# Designing a minibinder against thiamine-phosphate pyrophosphorylase

The site on this Nautiliaceae thiamine-phosphate pyrophosphorylase posed a problem of mixed chemistry. Leucine, isoleucine and tyrosine side chains lay among asparagines, lysines and acidic residues, so a binder had to cover greasy surface while accommodating polar groups that would otherwise be satisfied by water.

Target sequence: MLSYFITSSDYPIQQTFKAIKTYKPDFVCYRNKKYFNLNEIIEFAKFAKKYSKIFINYDDLKDEKLLKYFDGIHFPTSKMDLAKKYHGKIKIASTHSIKEVKKAKNLGFDYITFSPVFNSKGRDGLGIEKLNEICEIFPNTIALGGIISEKEIKEIEKSKAIGFGSIRYFLRINNEK

Starting binder, 76 residues: QERERKSLEKAEDLADRYIEAAMRGEPFSDDAFLAEAKRQGILDDDASLMLLYIKSKLQQLRDEALGVTPEERARQ

Modelled complex:
Amino acid sequence: MLSYFITSSDYPIQQTFKAIKTYKPDFVCYRNKKYFNLNEIIEFAKFAKKYSKIFINYDDLKDEKLLKYFDGIHFPTSKMDLAKKYHGKIKIASTHSIKEVKKAKNLGFDYITFSPVFNSKGRDGLGIEKLNEICEIFPNTIALGGIISEKEIKEIEKSKAIGFGSIRYFLRINNEK
Amino acid sequence: QERERKSLEKAEDLADRYIEAAMRGEPFSDDAFLAEAKRQGILDDDASLMLLYIKSKLQQLRDEALGVTPEERARQ
């Protein structure tokens, strides 16, 4: 099953590097959203490329020369139409509804995330049954939202999703000892 | 292709050397870096990216010595 680590600026970058080295996720996405730090992005990419296919969150791509370091781009839902400008890169779209999934399919995205599958940050999860409906429309669907432990991962393994994505699941290594 | 891959690798190596020299107290010169990059056959885009990288890295090192976080820097 595909594992997708999405980073967060709520954690020091060293904790992110430890998580990448420990879990060796198939995909990792640099996602900060709070500030732009060119050297942090480059150092992240140089480290992470040893373990994973590496993505950058579109809103963090402030200088397009940075794409030389990345295998692909993860687009927020509102930015899906901009993906056609970027050739030769793997493209992931964030989706939250059947309407958005169909849009991503029509635009030719390589992968989608579908969220929230489980309860997360005061939002009710859409559930495994809905996730399976999405996967029938878009086979390369990665489950996202509320995945914080092996419990959620086991439920996703029983689904039609190709994998899962998380922030906190991968960063829990820093809390376990 | 291969030339493009080698250009970025050369640019990274050169940038690391200039950062190390600056950490030893040697003054950093944009023009000296760019001139040396040109002599090594580093592509202009790679040299420009590494110049920005050097300046960002040196600022981060100064901030760390002063206890300034990346979030605090971004507010300024």
């Amino acid at each position: 099953m595909l594992s997708y680590f999405i980073t967060s600026s709520d954690y020091p970058i060293q904790q992110t590097f430890k998580a990448i080295k420990t879990y060796k996720p198939d995909f990792v996405c640099y996602r900060n959203k709070k500030y732009f730090n060119l050297n942090e992005i480059i150092e992240f990419a140089k480290f992470a490329k040893k373990y994973s296919k590496i993505f950058i969150n579109y809103d963090d791509l402030k200088d397009e020369k940075l794409l030389k370091y990345f295998d692909g781009i993860h687009f927020p839902t509102s930015k899906m139409d901009l993906a056609k400008k970027y050739h030769g890169k793997i493209k992931i779209a964030s989706t939250h509804s059947i309407k958005e999934v169909k849009k991503a399919k029509n635009l030719g995205f390589d992968y989608i995330t579908f969220s929230p599958v489980f309860n997360s940050k005061g939002r009710d999860g859409l559930g495994i049954e809905k996730l399976n409906e999405i996967c029938e429309i878009f086979p390369n669907t990665i489950a996202l939202g509320g995945i914080i432990s092996e419990k959620e991962i086991k439920e996703i393994e029983k689904s039609k999703a190709i994998g899962f994505g998380s922030i906190r699941y991968f960063l829990r290594i820093n809390n376990e000892k | 292709q291969e030339r493009e891959r080698k250009s970025l690798e050369k640019a990274e190596d050169l940038a690391d050397r200039y950062i190390e020299a600056a950490m030893r107290g040697e003054p950093f010169s944009d023009d000296a870096f760019l001139a040396e990059a040109k002599r090594q056959g580093i592509l202009d885009d790679d040299a420009s990216l590494m110049l920005l990288y050097i300046k960002s890295k040196l600022q981060q090192l100064r901030d760390e010595a002063l206890g300034v976080t990346p979030e605090e820097r971004a507010r300024q």

All structures and binding effects described here came from computation, and none was measured. The binder presented mainly its third helix to the site, with further contacts from the first and fourth. Each variant carried two swaps and was compared with the baseline, the best design up to that point.

## 1. Glutamate 12 to glutamine, glutamine 60 to leucine

Binder Glu12 lay against target Lys46 and hydrogen-bonded to target Tyr69, while binder Gln60 hydrogen-bonded to target Asn39. The modelled interface deteriorated sharply, and the starting design remained the baseline. The variant could not be placed reliably. Losing a charge near the lysine, or a polar partner for the asparagine, may have been responsible.

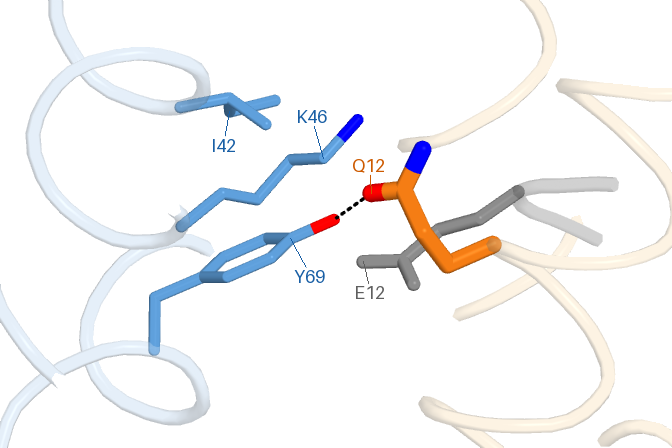
Glutamate 12 to glutamine near target Ile42, Lys46 and Tyr69, with the old side chain gray, the new one orange and target residues blue. The close-ups each come from a single predicted structure, whose polar contacts are dashed; only those that persist from model to model count as bonds in the text.

## 2. Aspartate 16 to arginine, glutamine 60 to threonine

On the first helix, binder Asp16 only grazed target Lys46; on the third, Gln60 bonded to target Asn39. The pair was predicted to boost binding and became the baseline.

Thr60 hydrogen-bonded to target Asn37, and binder Glu12 gained a salt bridge to target Lys46, although binder Glu71 drew away from target Tyr35. Arg16 put a positive charge near that same lysine, which would normally be unfavorable. The new polar contacts may have outweighed it, but neither swap was tested alone.

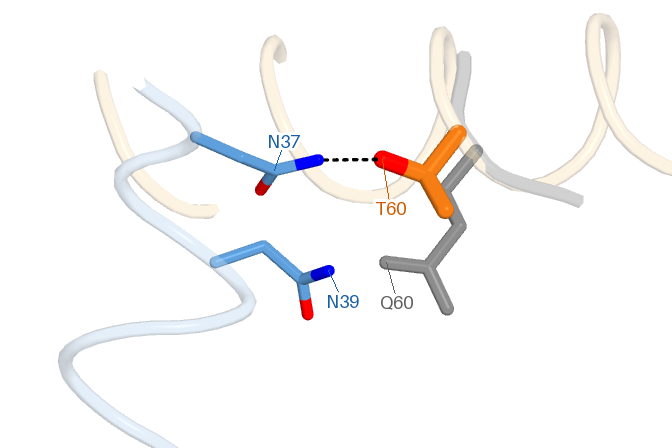
Glutamine 60 to threonine beside target Asn37 and Asn39.

## 3. Serine 56 to histidine, lysine 57 to arginine

Binder Ser56 hydrogen-bonded to target Asn37 and the backbone of target Leu38 and Asn39. Binder Lys57 rested on Asn39 and formed a salt bridge with target Glu43. The modelled interaction became much weaker, so both swaps were dropped.

His56 bonded to Asn39 but lost the serine's other hydrogen bonds, and Arg57 made no salt bridge despite its charge. Binder Leu49, Thr60 and Pro70 also lost contacts, suggesting that the bulkier pair disturbed the seating of the helix.

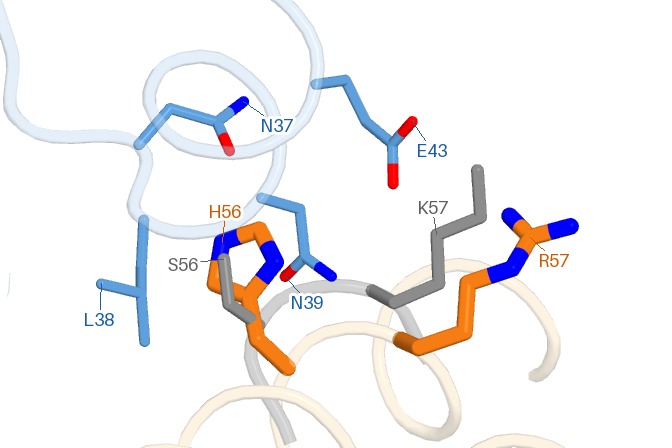
Serine 56 to histidine and lysine 57 to arginine, with target Asn37, Leu38, Asn39 and Glu43.

## 4. Glutamate 12 to histidine, lysine 57 to histidine

Binder Glu12 and Lys57 formed salt bridges with target Lys46 and Glu43, respectively. Replacing them was predicted to diminish binding greatly, and the baseline stood. No dependable pose emerged. Histidine is mostly neutral at physiological pH and probably could replace neither charge.

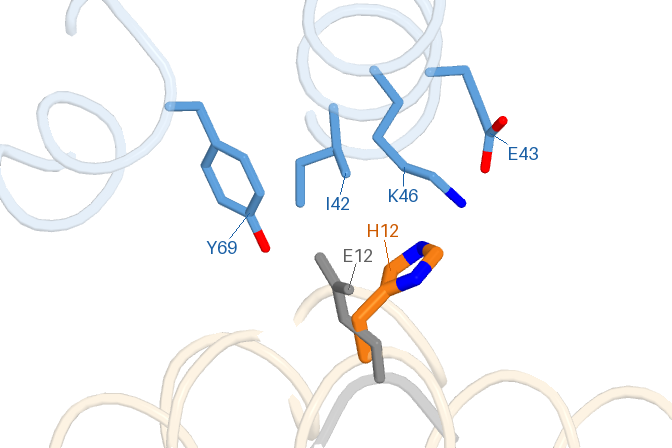
Glutamate 12 to histidine near target Ile42, Glu43, Lys46 and Tyr69.

## 5. Tyrosine 53 to glutamate, serine 56 to tyrosine

Binder Tyr53 covered target Leu38, Asn39 and Ile42 and hydrogen-bonded to target Glu43. One helical turn along, Ser56 bonded to target Asn37 and the adjacent backbone. The modelled interface deteriorated severely, and the variant was discarded with its position unresolved. Glutamate would bring charge to a partly greasy patch, while tyrosine might not fit the serine's space.

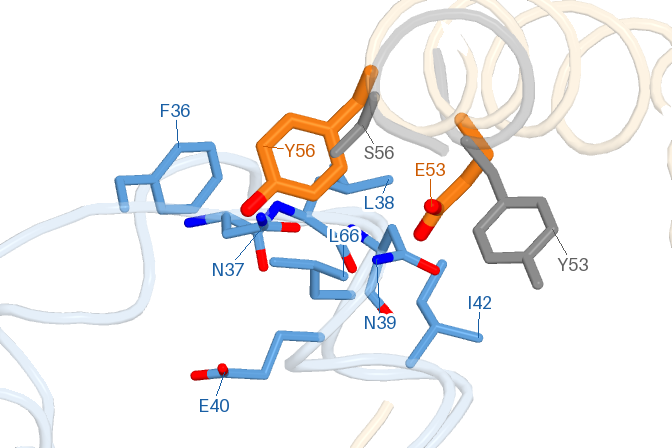
Tyrosine 53 to glutamate and serine 56 to tyrosine, laid onto the earlier design's pose near target Asn37, Leu38, Asn39 and Ile42.

## 6. Tyrosine 53 to glutamate, glutamate 71 to arginine

Here the swap at binder Tyr53, over target Ile42 and Glu43, accompanied one at Glu71, a fourth-helix residue that brushed target Lys34 and Tyr35. Predicted binding fell steeply, leaving the baseline unchanged. Again no trustworthy complex was obtained. The swap shared with the previous variant was the likelier cause, since it removed a ring and put an acid near target Glu43.

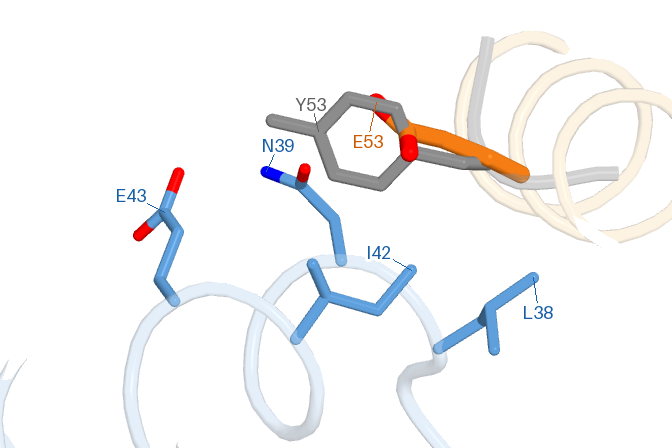
Tyrosine 53 to glutamate, with target Leu38, Asn39, Ile42 and Glu43.

## 7. Serine 56 to glycine, lysine 57 to leucine

These swaps replaced the binder hydroxyl beside target Asn37 and the binder amine paired with target Glu43. The modelled interaction got far weaker, and neither was kept.

Both new residues merely skimmed target Asn39. The backbone of binder Tyr53 gained a hydrogen bond to it, but Glu12 lost its salt bridge, and Thr60 and Pro70 lost contacts. This patch apparently needed polar partners, and glycine may also have loosened the helix.

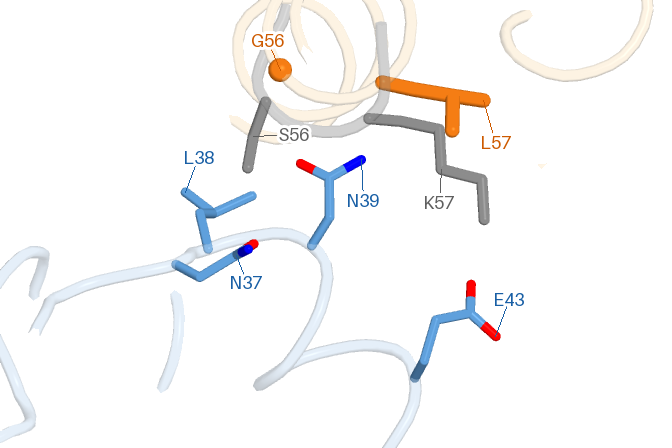
Serine 56 to glycine and lysine 57 to leucine, with target Asn37, Leu38, Asn39 and Glu43.

## 8. Aspartate 46 to glutamate, leucine 52 to isoleucine

In the third helix, binder Asp46 formed a salt bridge with target Lys68, and binder Leu52 touched target Leu38. The variant was predicted to diminish binding and was set aside.

Glu46 kept the bridge and added packing against the lysine, and Ile52 still met Leu38, but binder Glu12 lost its bridge to target Lys46. Isoleucine's branching near the backbone may have shifted the helix, though the local contacts offered no clear explanation.

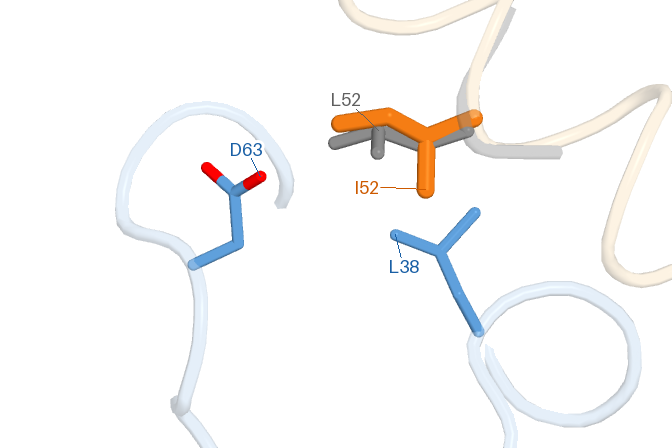
Leucine 52 to isoleucine near target Leu38 and Asp63.

## 9. Tyrosine 53 to histidine, proline 70 to tryptophan

Binder Tyr53 lay across target Leu38, Asn39 and Ile42 and bonded to Glu43, while binder Pro70 sat against target Tyr35. The modelled interface deteriorated markedly, so the baseline was retained.

His53 preserved the packing but lost the hydrogen bond. Trp70 spread over target Tyr35, Phe36 and Asn37, and binder Leu49 reached target Leu66. The wider contact seemingly could not offset the missing bond, or else tryptophan carried a cost of its own.

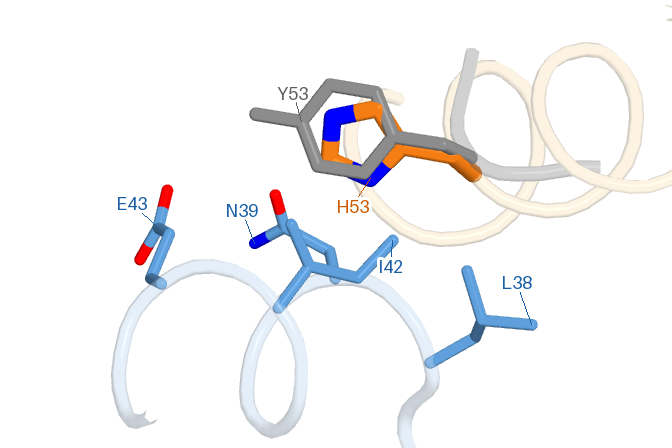
Tyrosine 53 to histidine, with target Leu38, Asn39, Ile42 and Glu43.

## 10. Aspartate 45 to alanine, aspartate 46 to glutamine

Binder Asp45 leaned on target Lys65, and Asp46 paired with target Lys68. With these swaps the modelled interaction grew much weaker, and the variant was rejected. Its placement was uncertain, but neutralizing both acids plausibly removed the attraction to this lysine-rich edge.

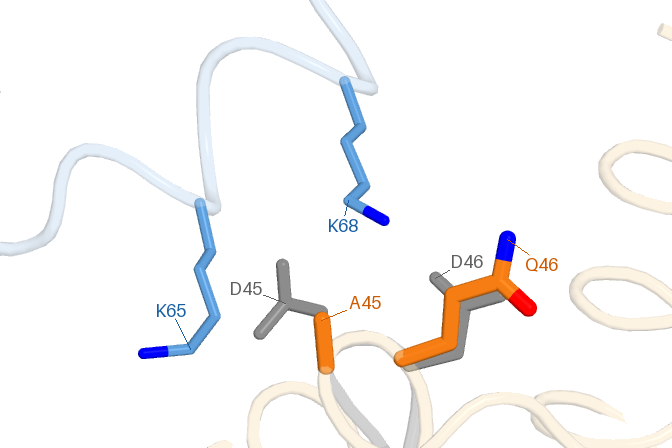
Aspartate 45 to alanine and aspartate 46 to glutamine, laid onto the earlier design's pose beside target Lys65 and Lys68.

## 11. Leucine 49 to phenylalanine, glutamate 71 to aspartate

Binder Leu49 nestled among target Ile42, Lys65 and Tyr69, while Glu71 had only marginal contact with target Lys34 and Tyr35. The swaps were predicted to diminish binding and were not carried forward.

Phe49 added target Leu38, Asp63 and Leu66 to its contacts but left Tyr69, and Asp71 settled against Tyr35. Binder Leu8 also reached target Lys68, and Asp46 gained a bridge to Lys65. These gains did not explain the decline; perhaps the rigid ring fitted less well than leucine.

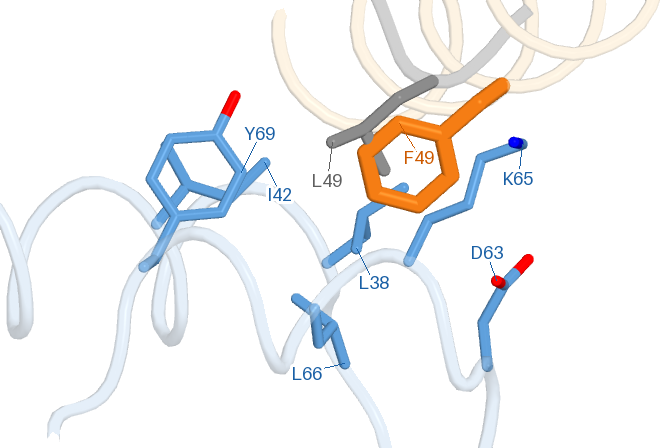
Leucine 49 to phenylalanine among target Leu38, Ile42, Asp63, Lys65, Leu66 and Tyr69.

## 12. Glutamine 1 to serine, lysine 38 to glutamine

Neither binder Gln1, at the chain's start, nor binder Lys38, in the second helix, had lasting contact with the target. The modelled interface improved, making this the new baseline.

Both replacements stayed clear of the target too. However, binder Tyr53 now packed against target Glu43, and Ser56 gained hydrogen bonds to target Asn39 through its side chain and backbone. Any effect was presumably indirect, perhaps through the fold or a reduced positive charge facing a lysine-rich partner.

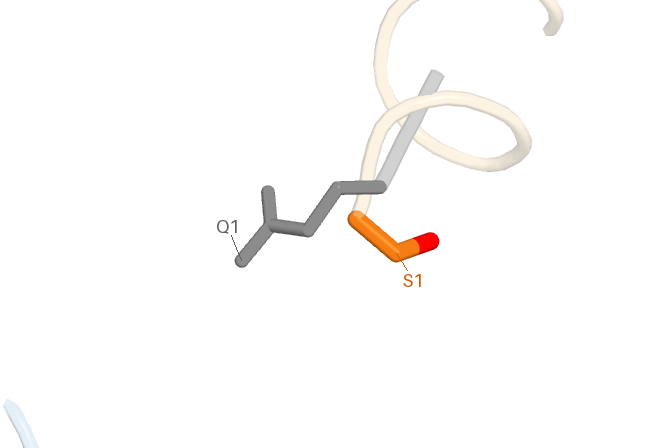
Glutamine 1 to serine, with no target residue close enough to be drawn.

## 13. Aspartate 45 to tyrosine, tyrosine 53 to proline

Binder Asp45 touched target Lys65, and Tyr53 spanned target Leu38, Asn39, Ile42 and Glu43. A large drop in binding was predicted, and the baseline held. The variant found no credible docking position. Proline would remove the ring and could kink the main binding helix, while the other swap removed an acid beside a lysine.

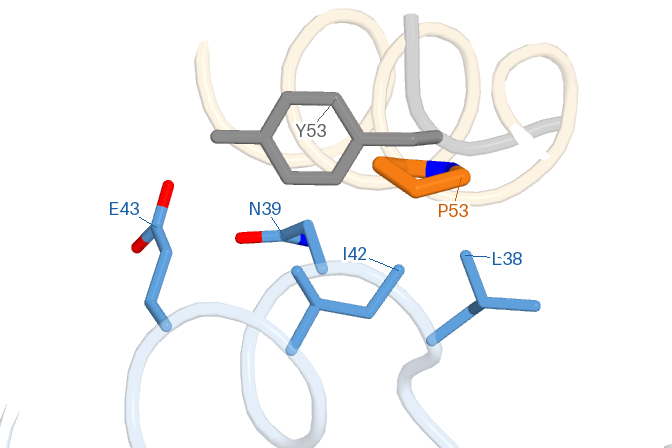
Tyrosine 53 to proline, laid onto the earlier design's pose near target Leu38, Asn39, Ile42 and Glu43.

## 14. Lysine 57 to glutamate, glycine 67 to alanine

Binder Lys57 lay along target Asn39 and Glu43, forming a salt bridge with the latter; Gly67 sat in a binder loop without sustained target contact. The modelled interaction became far weaker, and both swaps were abandoned. No reliable pose was available, but the charge reversal probably repelled Glu43. Alanine might also have strained the loop.

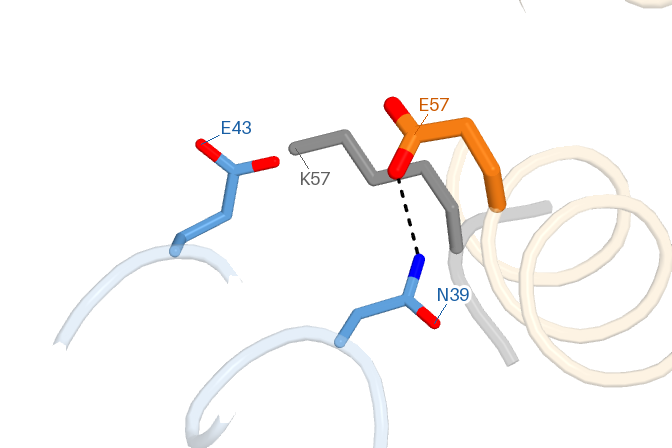
Lysine 57 to glutamate beside target Asn39 and Glu43.

## 15. Aspartate 46 to glutamate, isoleucine 54 to valine

Binder Asp46 paired with target Lys68, whereas Ile54, on the same helix, made no regular contact with the target. This combination was predicted to boost binding and became the baseline.

Glu46 retained the salt bridge and packed against the lysine with its longer chain. Val54 stayed out of the interface, and binder Leu52 lost touch with target Leu38. Because Glu46 had also appeared in the weaker variant 8, the difference probably lay in the accompanying swaps or the changed baseline.

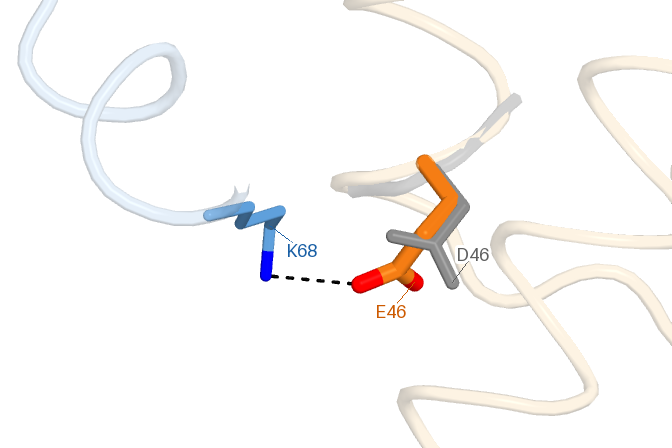
Aspartate 46 to glutamate beside target Lys68.

## 16. Glutamate 12 to arginine, glutamate 46 to serine

Binder Glu12 engaged target Lys46 and Tyr69, and binder Glu46 engaged target Lys68. The modelled interface deteriorated drastically, so the baseline stayed. The binder could not be positioned with confidence. Neither replacement could form a salt bridge with lysine, and arginine would be expected to repel it.

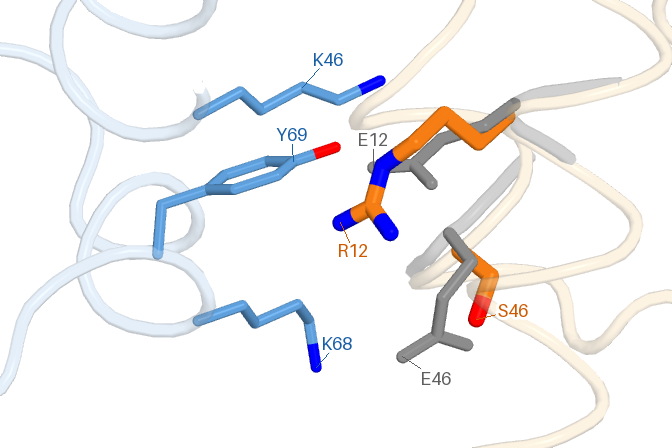
Glutamate 12 to arginine and glutamate 46 to serine, laid onto the earlier design's pose with target Lys46, Lys68 and Tyr69.

## 17. Leucine 8 to phenylalanine, glutamate 12 to tyrosine

Both first-helix residues touched target Tyr69, and Glu12 also hydrogen-bonded to it and paired with target Lys46. The swaps were predicted to diminish binding substantially and were dropped.

Phe8 reached target Ile42, Ala45, Lys46, Lys49 and Tyr69, while Tyr12 hydrogen-bonded to target Glu43. Binder Glu9 gained bridges to target Lys46 and Lys49, and binder Glu46 traded its Lys68 bridge for a bond to Tyr69. Binder Leu49 lost target Ile42, and Ser56 lost Asn37. The rings appeared to build a different interface at the original's expense.

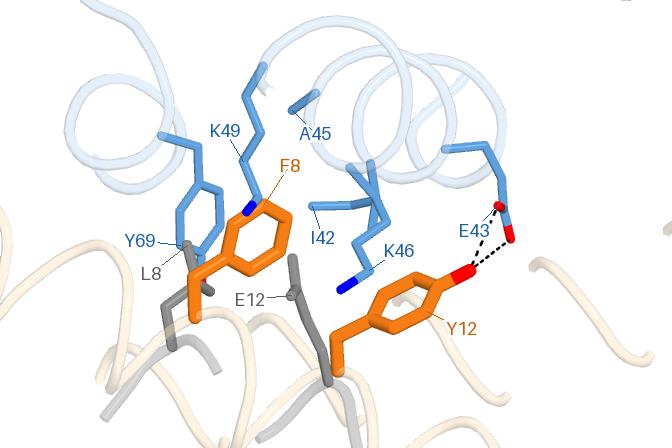
Leucine 8 to phenylalanine and glutamate 12 to tyrosine, with the old binder laid onto the new pose near target Ile42, Glu43, Lys46 and Tyr69.

## 18. Leucine 8 to isoleucine, tyrosine 53 to phenylalanine

Binder Leu8 rested on target Tyr69, and Tyr53 covered target Asn39, Ile42 and Glu43, with its hydroxyl bonded to Glu43. The modelled interaction got much weaker, and the baseline was kept.

Both replacements preserved their packing partners. Phe53, however, could not hydrogen-bond to Glu43, and binder Ser56 and Thr60 lost bonds to Asn39. As with His53, this suggested that the hydroxyl helped position the helix, although Ile8 could have contributed.

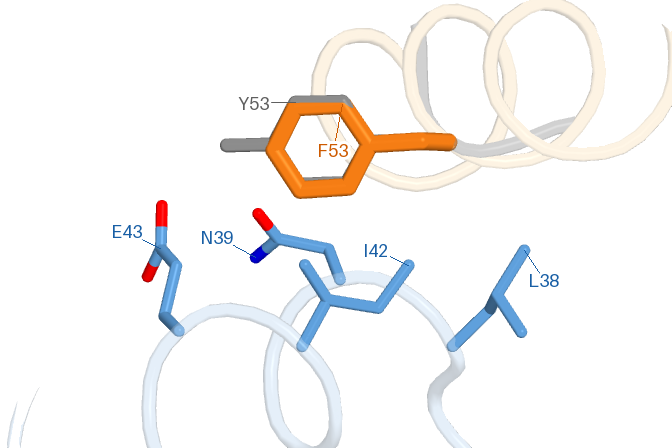
Tyrosine 53 to phenylalanine, with target Leu38, Asn39, Ile42 and Glu43.

## The resulting design

Variant 15 was the best overall, with a confidently modelled interface and far stronger predicted binding than the start. It carried Ser1, Arg16, Gln38, Glu46, Val54 and Thr60, accumulated from variants 2, 12 and 15.

Final sequence: SERERKSLEKAEDLARRYIEAAMRGEPFSDDAFLAEAQRQGILDDEASLMLLYVKSKLQTLRDEALGVTPEERARQ

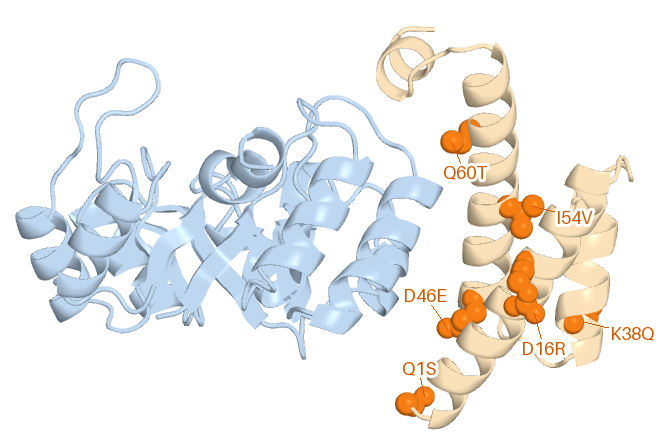
The final complex, with the target pale blue, the binder pale orange and side chains that differ from the start as orange spheres.

## What this target wants from a binder

The predictions favored a hydrophobic center held by well-matched polar contacts, though paired swaps left individual contributions uncertain. At the center, binder Leu49 met target Leu38, Ile42, Lys65 and Tyr69, and binder Tyr53 supplied both a ring over Ile42 and a hydroxyl for Glu43. Small hydroxyl side chains, binder Ser56 and Thr60, suited target Asn37 and Asn39.

Around these, the models favored complementary charges: binder Glu12 for target Lys46, acids at binder positions 45 and 46 for target Lys65 and Lys68, and binder Lys57 for target Glu43. At the edges, binder Leu8 and Met50 touched target Tyr69, while Pro70, Glu71 and Ala74 covered target Tyr35.

The predictions argued against neutralizing or reversing those charges, replacing Tyr53 or Ser56, and adding large rings simply to touch more surface. Every improved variant kept these central contacts and included a swap with little or no direct contact with the target.